# A nanobody on the strands of a Streptomyces PLAT domain

The surface our binder covered was a set of beta strands, lined with valines, alanines, glycines and threonines and edged by loops. It belonged to a PLAT domain-containing protein from an unclassified Streptomyces, and the sequence used may be just one domain of that protein. The binder was a 118-residue nanobody.

Target sequence: MDEDAFVESGVTTVGEGTRNLSSLTKGKRYEAVVACVGTGAVNVTIGSTPARTQNCDGNAVTYRIQSAPADLTLIIKGSPGASGAVAWQINEEQGH

Starting nanobody: EVQLQASGGGLVQPGGSLRLSCAASGITSSIEMMSWYRQAPGKQREVVATITRGGKTYYQDSVEGRFTISRDMAKNTVYLQMNSLKPEDTAVYFCNALTLRGGIRFYWGQGTQVTVSS

Co-folded model of the target and the binder:
Amino acid sequence: MDEDAFVESGVTTVGEGTRNLSSLTKGKRYEAVVACVGTGAVNVTIGSTPARTQNCDGNAVTYRIQSAPADLTLIIKGSPGASGAVAWQINEEQGH
Amino acid sequence: EVQLQASGGGLVQPGGSLRLSCAASGITSSIEMMSWYRQAPGKQREVVATITRGGKTYYQDSVEGRFTISRDMAKNTVYLQMNSLKPEDTAVYFCNALTLRGGIRFYWGQGTQVTVSS
């Protein structure tokens, strides 16, 4: 990852979860990368999109943000019975 | 080349103590989080304790108050002090390092066996 593309990142536990608000450039492309390691799964909600379930198996999942709002909410909540660590990262989408 | 070397396991009686260590080498990005995991036979791997770059710690409920995670910043080494050990703590213990720069990456060490038995 190019450091100039970096916007925000954080780490937390599955039980604590996170609700992060980022100031982005409206209309630009971004990505949210989420990884979870432990037991069970987390539910990932990005802006107004439906929540997506992601297993805590150590694989990173990239969620593309095709046209960003000025303020983006990233919510990560553990599913019932889940435990472990969560890392997340918001970056400007790099050219292909 | 990235290497995480876990050590300090062994056989101990209930109520005893062990100190695990895990040294990380070859990681060029800042390590944002280091964790200890364990896996008992027939069970899923589970997180035991986590420490962030900023020093915040998290513990599994069953070990809180008995286990202490700590980190030596100068040596890129994480420790797990395990006190008041119980038979249910018997497992292979693994360390893990997480970096965020250049993409989210997890690095795993080889496990060290902890056996708590009379």

Every structure and every effect on binding here was computed, and none was measured. Residues were numbered sequentially along each chain, not by an antibody scheme. A script chose the mutations, and each candidate was built on and compared with the best so far, which we'll call the working design.

## G103M

We began in the binder's CDR3 loop, where Gly103 only grazed the target's Met1 and Gln89. G103M was evaluated for its effect on binding, and the prediction was neutral. Methionine found no stable partner, and the binder's Ile104 lost touch with the target's Gln89. The added side chain apparently had little to offer, and we kept glycine.

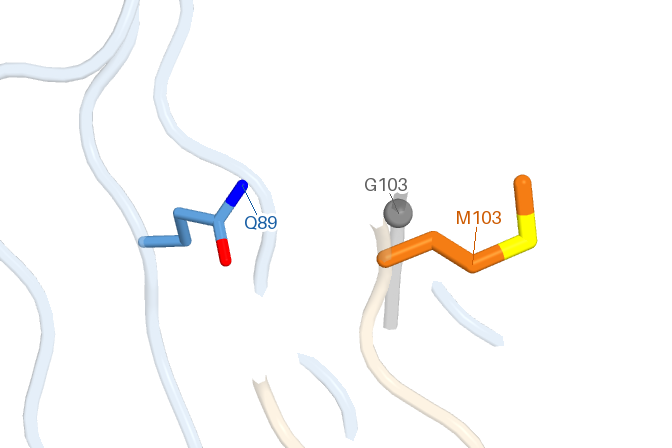
G103M near the target's Gln89, with the old side chain in gray, the new one in orange and target residues in blue. Only one of the repeated predictions is pictured each time, with dashes for its possible hydrogen bonds; the text goes by what most predictions agree on, which may be fewer bonds.

## Y58F

In CDR2, the binder's Tyr58 rested on the target's Thr13. Y58F, which removed its hydroxyl, was predicted to leave binding about the same. Phenylalanine still met Thr13 and also reached the target's Gly84, so the hydroxyl seemed dispensable in this pose. Tyrosine stayed.

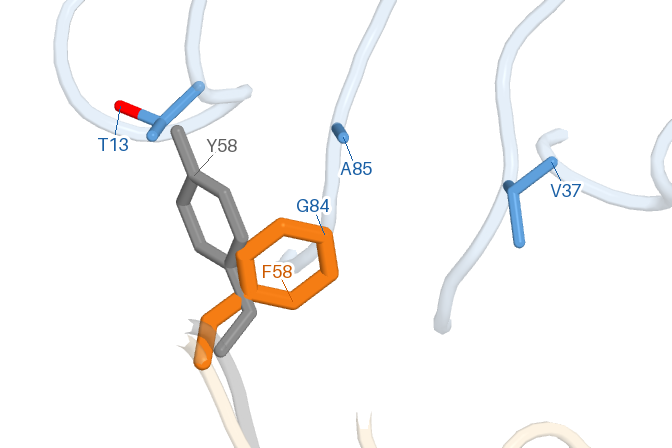
Y58F with the target's Thr13, Val37, Gly84 and Ala85, the old binder laid onto the new pose.

## Y58H, L100V, R101N and G103R

These mutations came together. The binder's Tyr58 had lain against the target's Thr13, Leu100 had made a backbone hydrogen bond to Gln89, and Arg101 and Gly103 had brushed Glu3 and the Met1–Gln89 pair, respectively. Taken together, they were predicted to bind less tightly than the working design. No reliable pose emerged, so we could not single out a culprit, and none was kept.

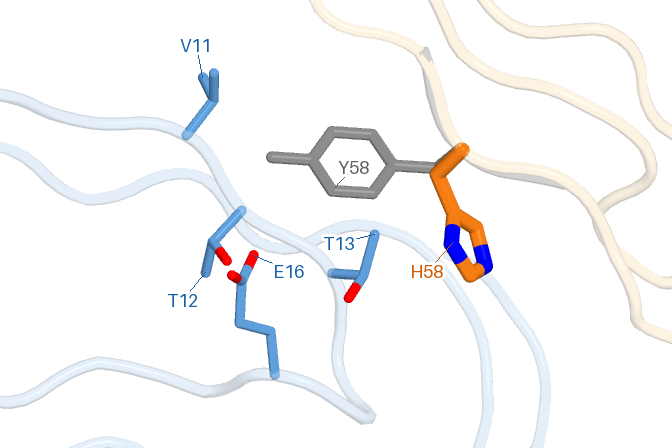
Y58H with the target's Val11, Thr12, Thr13 and Glu16, the variant laid onto the earlier design's pose.

## L100Y

Here CDR3's Leu100, with its backbone bond to the target's Gln89, was changed alone. Set against the working design, L100Y had inferior predicted binding. Its placement was too uncertain to read contacts from. One possibility was that tyrosine brought a hydroxyl where it could not be satisfied. Leucine remained.

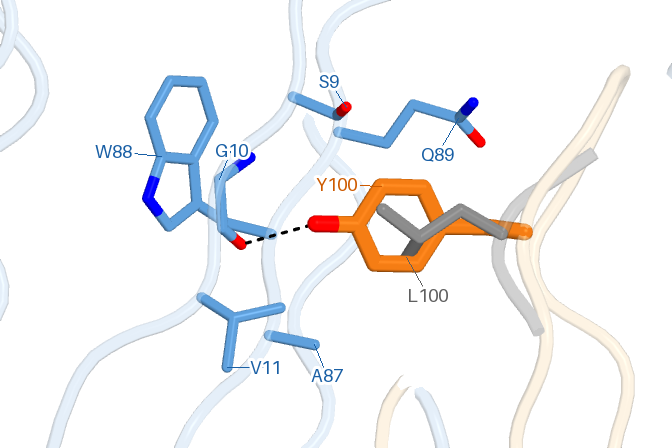
L100Y with the target's Ser9, Gly10, Val11, Ala87, Trp88 and Gln89.

## F106Y

Further along CDR3, Phe106 sat against the target's Ala35, Val37 and Gly58. The computed verdict on F106Y was reduced binding. Tyrosine hydrogen-bonded to the Gly58 backbone and met Gly58 and Ala60, but left Ala35 and Val37. The binder's Val47 picked up the target's Val37, while Ile104 lost Ala87. The new bond probably did not repay the lost nonpolar packing, and we kept phenylalanine.

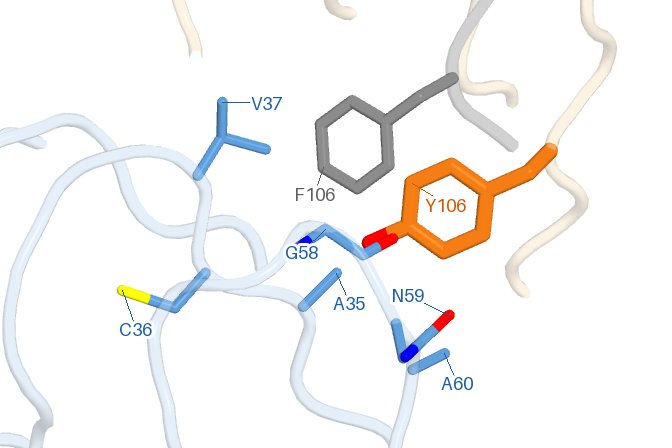
L-shaped or otherwise

## L98E

The binder's Leu98, in CDR3, packed against the target's Ala87. When L98E was evaluated, the prediction was strongly unfavorable. There was no dependable pose to inspect, but the chemistry suggested a reason: burying a carboxylate against an alanine means stripping off its water with no compensating partner. Leucine stayed.

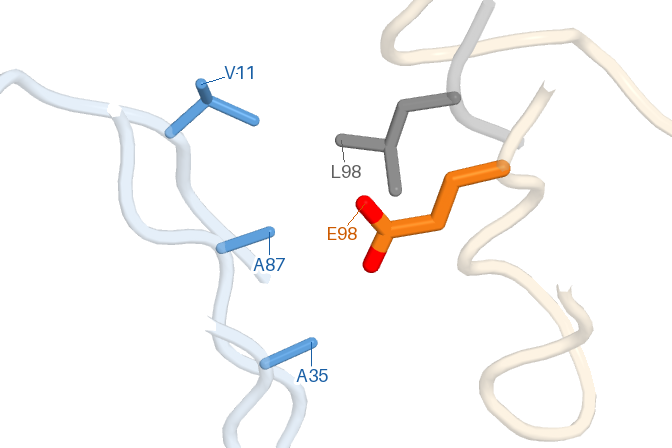
L98E with the target's Val11, Ala35 and Ala87.

## L100G

We returned to the binder's Leu100 and its backbone bond to the target's Gln89. L100G was predicted to weaken binding, and the complex could not be placed with confidence. Glycine can make the same backbone bond, so the side chain probably mattered too, by filling space or steadying the loop. The mutation was dropped.

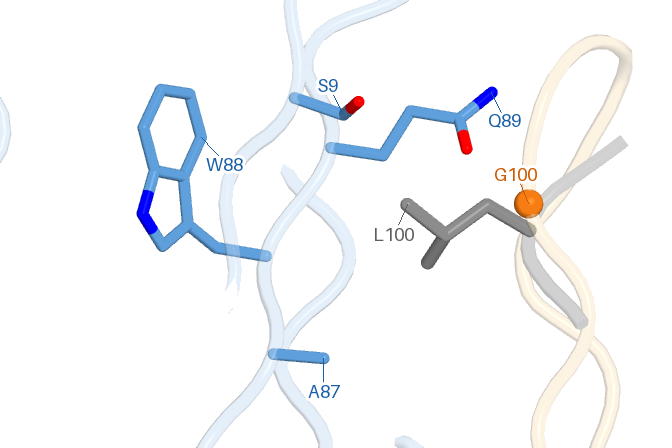
L100G with the target's Ser9, Ala87, Trp88 and Gln89.

## M33I

In CDR1, Met33 lay on the target's Val11 and Ala85. Taken alone, M33I was expected to bind more tightly than the working design. Isoleucine kept both partners. Meanwhile the binder's Val47 gained the target's Val37, and Tyr58 moved from Thr13 to pack on Gly38 and hydrogen-bond to Thr39. A stiffer, branched side chain may have seated the nanobody better. This became the working design.

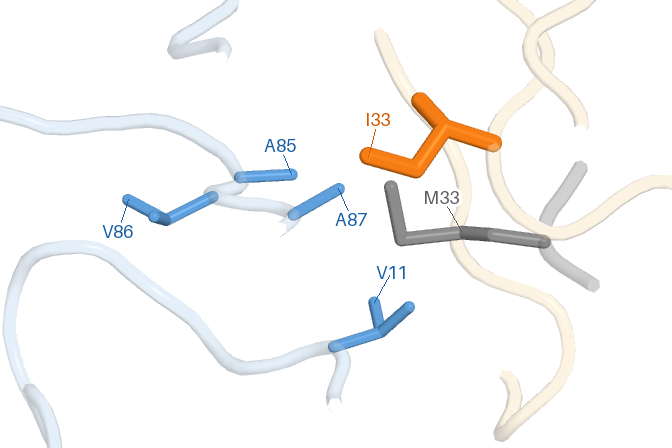
M33I with the target's Val11, Ala85, Val86 and Ala87.

## L100F

By then, the binder's Leu100 touched the target's Val11 as well as bonding to Gln89. Set against the working design, L100F showed superior predicted binding. The ring spread over the target's Ser9, Gly10, Val11 and Ala87, although the backbone bonds to Gln89 from binder positions 100 and 103 were gone. Such small residues plausibly left room for a flat, nonpolar ring. Tyrosine's earlier result might have reflected its hydroxyl, but it had also been tried without Ile33. We carried Phe100 forward.

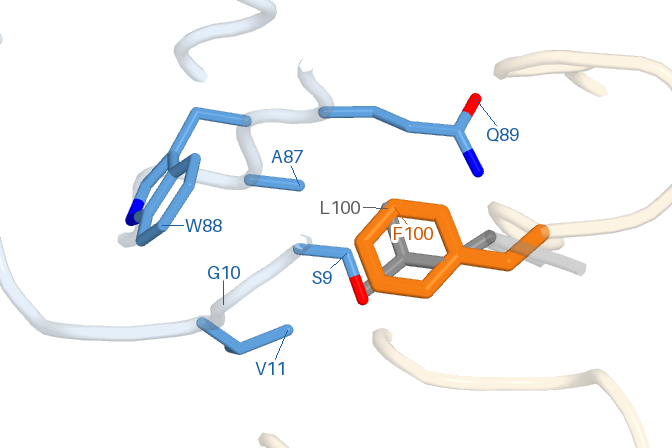
L100F with the target's Ser9, Gly10, Val11, Ala87, Trp88 and Gln89.

## K56A

CDR2's Lys56 touched the target's Thr13 and formed a salt bridge with Glu16. The computed verdict on K56A was improved binding. Alanine gave up the bridge and only skimmed Thr13, so the contacts did not explain the gain. A salt bridge can be worth little once the cost of desolvating and immobilizing a lysine is paid, and perhaps that applied here. Ala56 joined the working design.

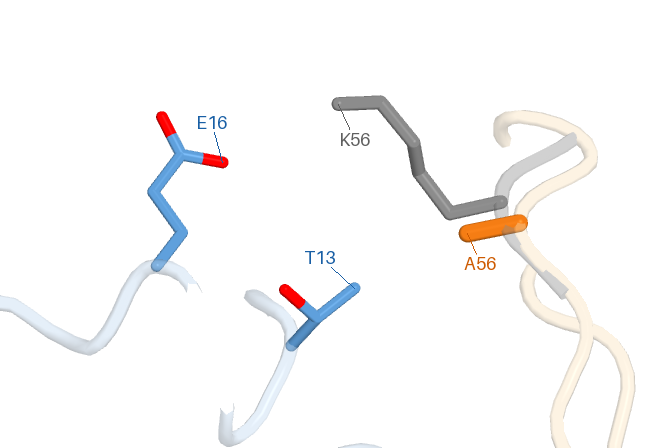
K56A with the target's Thr13 and Glu16.

## T52L

Also in CDR2, Thr52 rested against the target's Val11. T52L was evaluated, and the predicted effect was strongly unfavorable. Leucine reached the target's Val11, Thr12 and Ala85, and the binder's Ile104 gained Ala35. But the binder's Tyr58 lost its packing on Thr39 and its bond to that residue's backbone. In this setting, the larger side chain may have unsettled the nearby tyrosine. We kept threonine.

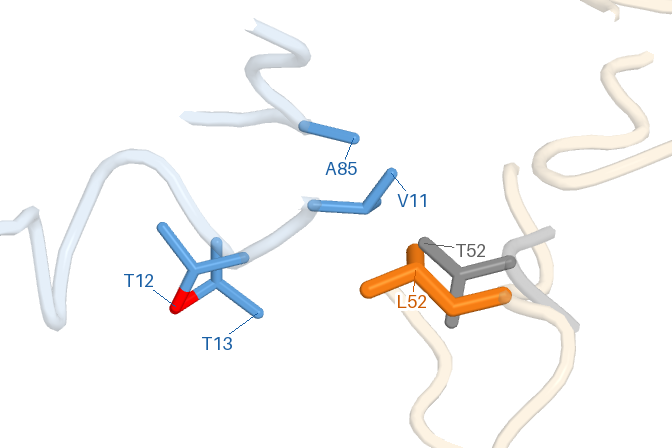
T52L with the target's Val11, Thr12, Thr13 and Ala85.

## G103N

The binder's Gly103 now made only fleeting contact with the target's Gln89. G103N was predicted to weaken binding greatly. Asparagine hardly touched Gln89 either, yet the binder's distant Tyr58 lost its packing on the target's Gly38 and Thr39 and its bond to the Thr39 backbone. Since methionine had been tolerated in an earlier design, we could not simply say that glycine was required, and the local contacts offered no explanation. Glycine stayed.

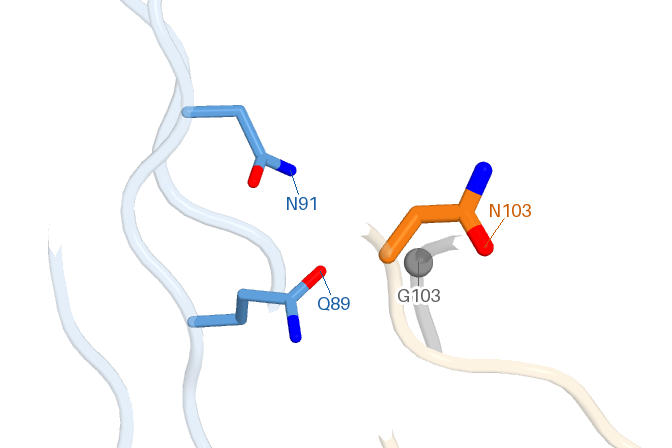
G103N with the target's Gln89 and Asn91.

## E32D, F100Y, G103V and I104Q

Before these mutations, CDR1's Glu32 touched the target's Val11. In CDR3, Phe100 covered Ser9, Gly10, Val11 and Ala87, Gly103 grazed Gln89, and Ile104 lay among Val33, Ala87, Trp88 and Gln89. The combined variant was expected to bind far less tightly than the working design, and it gave no trustworthy pose. Adding polar groups at two packing positions was a plausible cause, though no single mutation could be blamed. All were discarded.

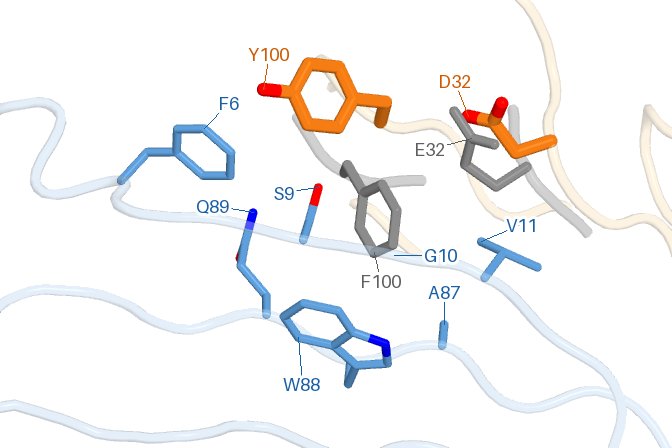
F100Y and E32D with the target's Phe6, Ser9, Gly10, Val11, Ala87, Trp88 and Gln89, the variant laid onto the earlier design's pose.

## T99I, F100Y, G103N and I104F

This candidate changed only CDR3. Thr99 had no lasting target contact, Phe100 covered the target's Ser9 to Val11 and Ala87, Gly103 brushed Gln89, and Ile104 met Val33 and Ala87 to Gln89. Set against the working design, its predicted binding was far inferior.

Tyr100 left the phenylalanine's patch and hydrogen-bonded to the target's Gln89 and Asn91. Phe104 kept isoleucine's partners and added Ala35, while Ile99 and Asn103 contributed little or no contact. Elsewhere, contacts were reshuffled, with the binder's Tyr58 trading the target's Gly38 and the Thr39 backbone for a bond to Ser83. The result fitted the idea that a hydroxyl suited position 100 poorly, but G103N had been damaging by itself. None of these was kept.

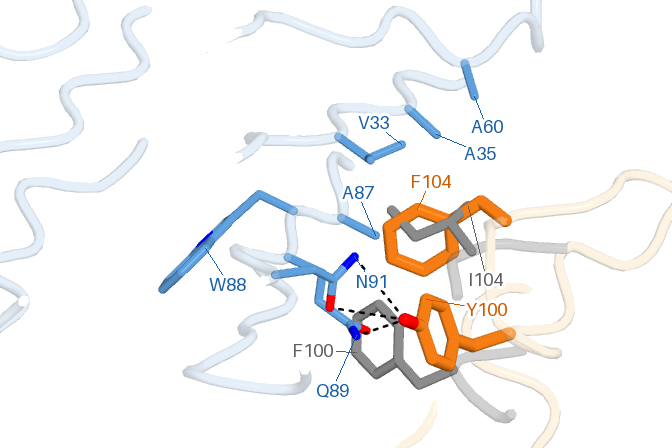
I104F and F100Y with the target's Val33, Ala35, Ala60, Ala87, Trp88, Gln89 and Asn91.

## E32Q, M34V, T52L and Y58V

Here CDR1 and CDR2 changed together. The binder's Glu32 and Thr52 both touched the target's Val11, and Met34 had no steady partner. Tyr58 lay against Gly38, Thr39, Ser83 and Gly84, with hydrogen bonds to Thr39. The computed verdict was improved binding.

Gln32 stayed on the target's Val11, and Val34 remained out of contact. Leu52 again met Val11, Thr12 and Ala85, while Val58 settled on Thr13, Ser83 and Gly84. In CDR3, Phe100 gained Gln89 and Ile104 gained Ala35. So Leu52 made the same contacts as before, with the opposite outcome. Shrinking residue 58 may have made room for it, although no candidate isolated that pairing. The whole set was carried forward.

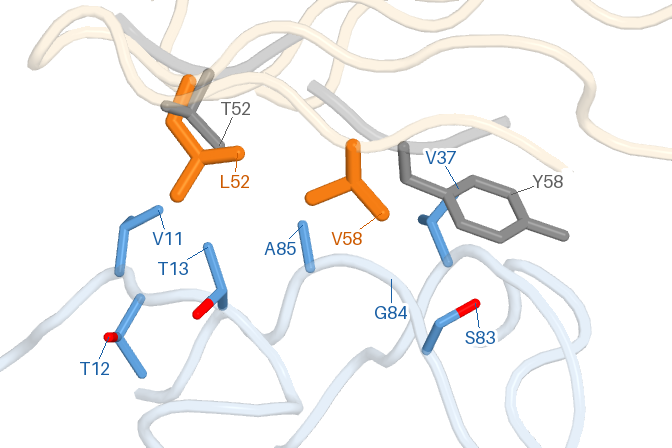
Y58V and T52L with the target's Val11, Thr12, Thr13, Val37, Ser83, Gly84 and Ala85.

## R101Y

CDR3's Arg101 only brushed the target's Met1. When R101Y was evaluated, the prediction was neutral. Tyrosine made no persistent contact, which suggested that this position lay outside the useful interface. We kept arginine.

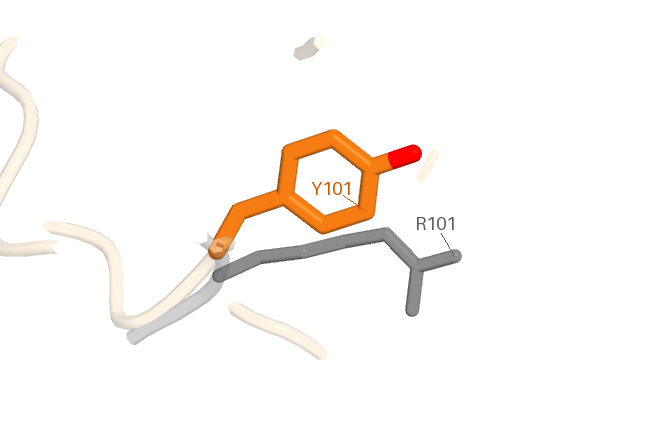
R101Y, with no target residue close enough to be drawn.

## I104L

The binder's Ile104 nestled among the target's Val33, Ala35, Ala87, Trp88 and Gln89. I104L was predicted to weaken binding. Leucine touched only the target's Val33 and Val34. The binder's Phe106 gained Ala35, but Gln32 and Phe100 both lost Val11. Since the two side chains are isomers, the position of the branch probably decided the fit. Isoleucine stayed.

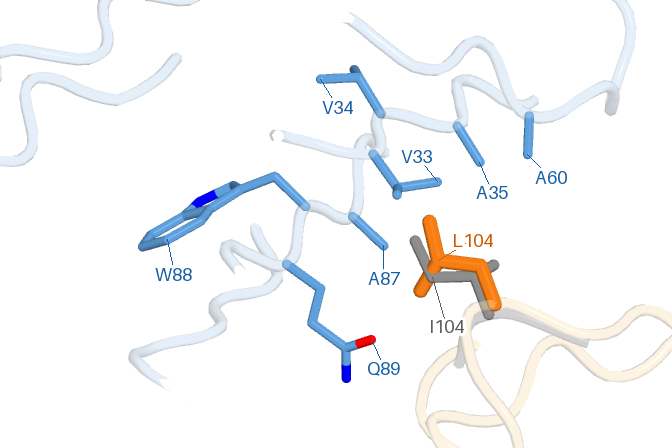
I104L with the target's Val33, Val34, Ala35, Ala60, Ala87, Trp88 and Gln89.

## The final design

The best design overall carried E32Q, M33I, M34V, T52L, K56A, Y58V and L100F. Its predicted binding was far better than that of the starting nanobody, and its interface was modelled with confidence.

Final sequence: EVQLQASGGGLVQPGGSLRLSCAASGITSSIQIVSWYRQAPGKQREVVATILRGGATVYQDSVEGRFTISRDMAKNTVYLQMNSLKPEDTAVYFCNALTFRGGIRFYWGQGTQVTVSS

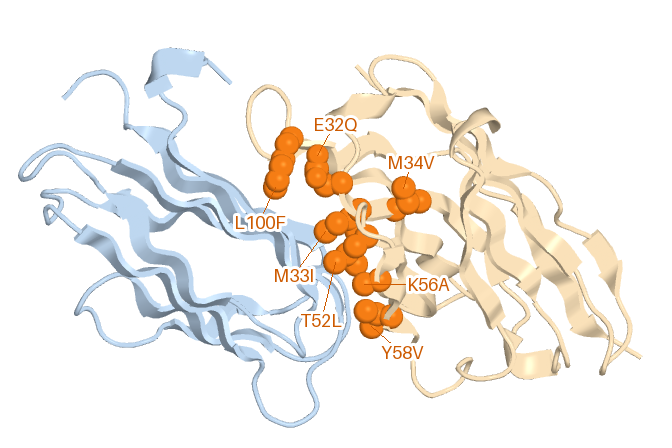
The whole final complex, with the target in pale blue, the binder in pale orange and the side chains that differ from the start as orange spheres.

## What this target wants from a binder

The predictions favored nonpolar side chains shaped to fit the strands. The target's Val11 was a hub for the binder's Gln32, Ile33, Leu52 and Phe100, and its Ala87 met Leu98, Phe100 and Ile104. In CDR3, they favored leucine over a charge at 98, phenylalanine at 100 and 106, and the branching of isoleucine at 104. In CDR1 and CDR2, they favored isoleucine at 33, alanine at 56, and leucine at 52 only within the set that included Val58. The framework's Val47 covered the target's Val37 and Gly38.

They argued against glutamate at 98, tyrosine at 100 or 106, glycine at 100, asparagine at 103 and leucine at 104, while position 101 offered little. Hydrogen bonds and a salt bridge could be given up as predicted binding improved, so on this surface the predictions favored close nonpolar packing, with each side chain judged alongside its neighbors.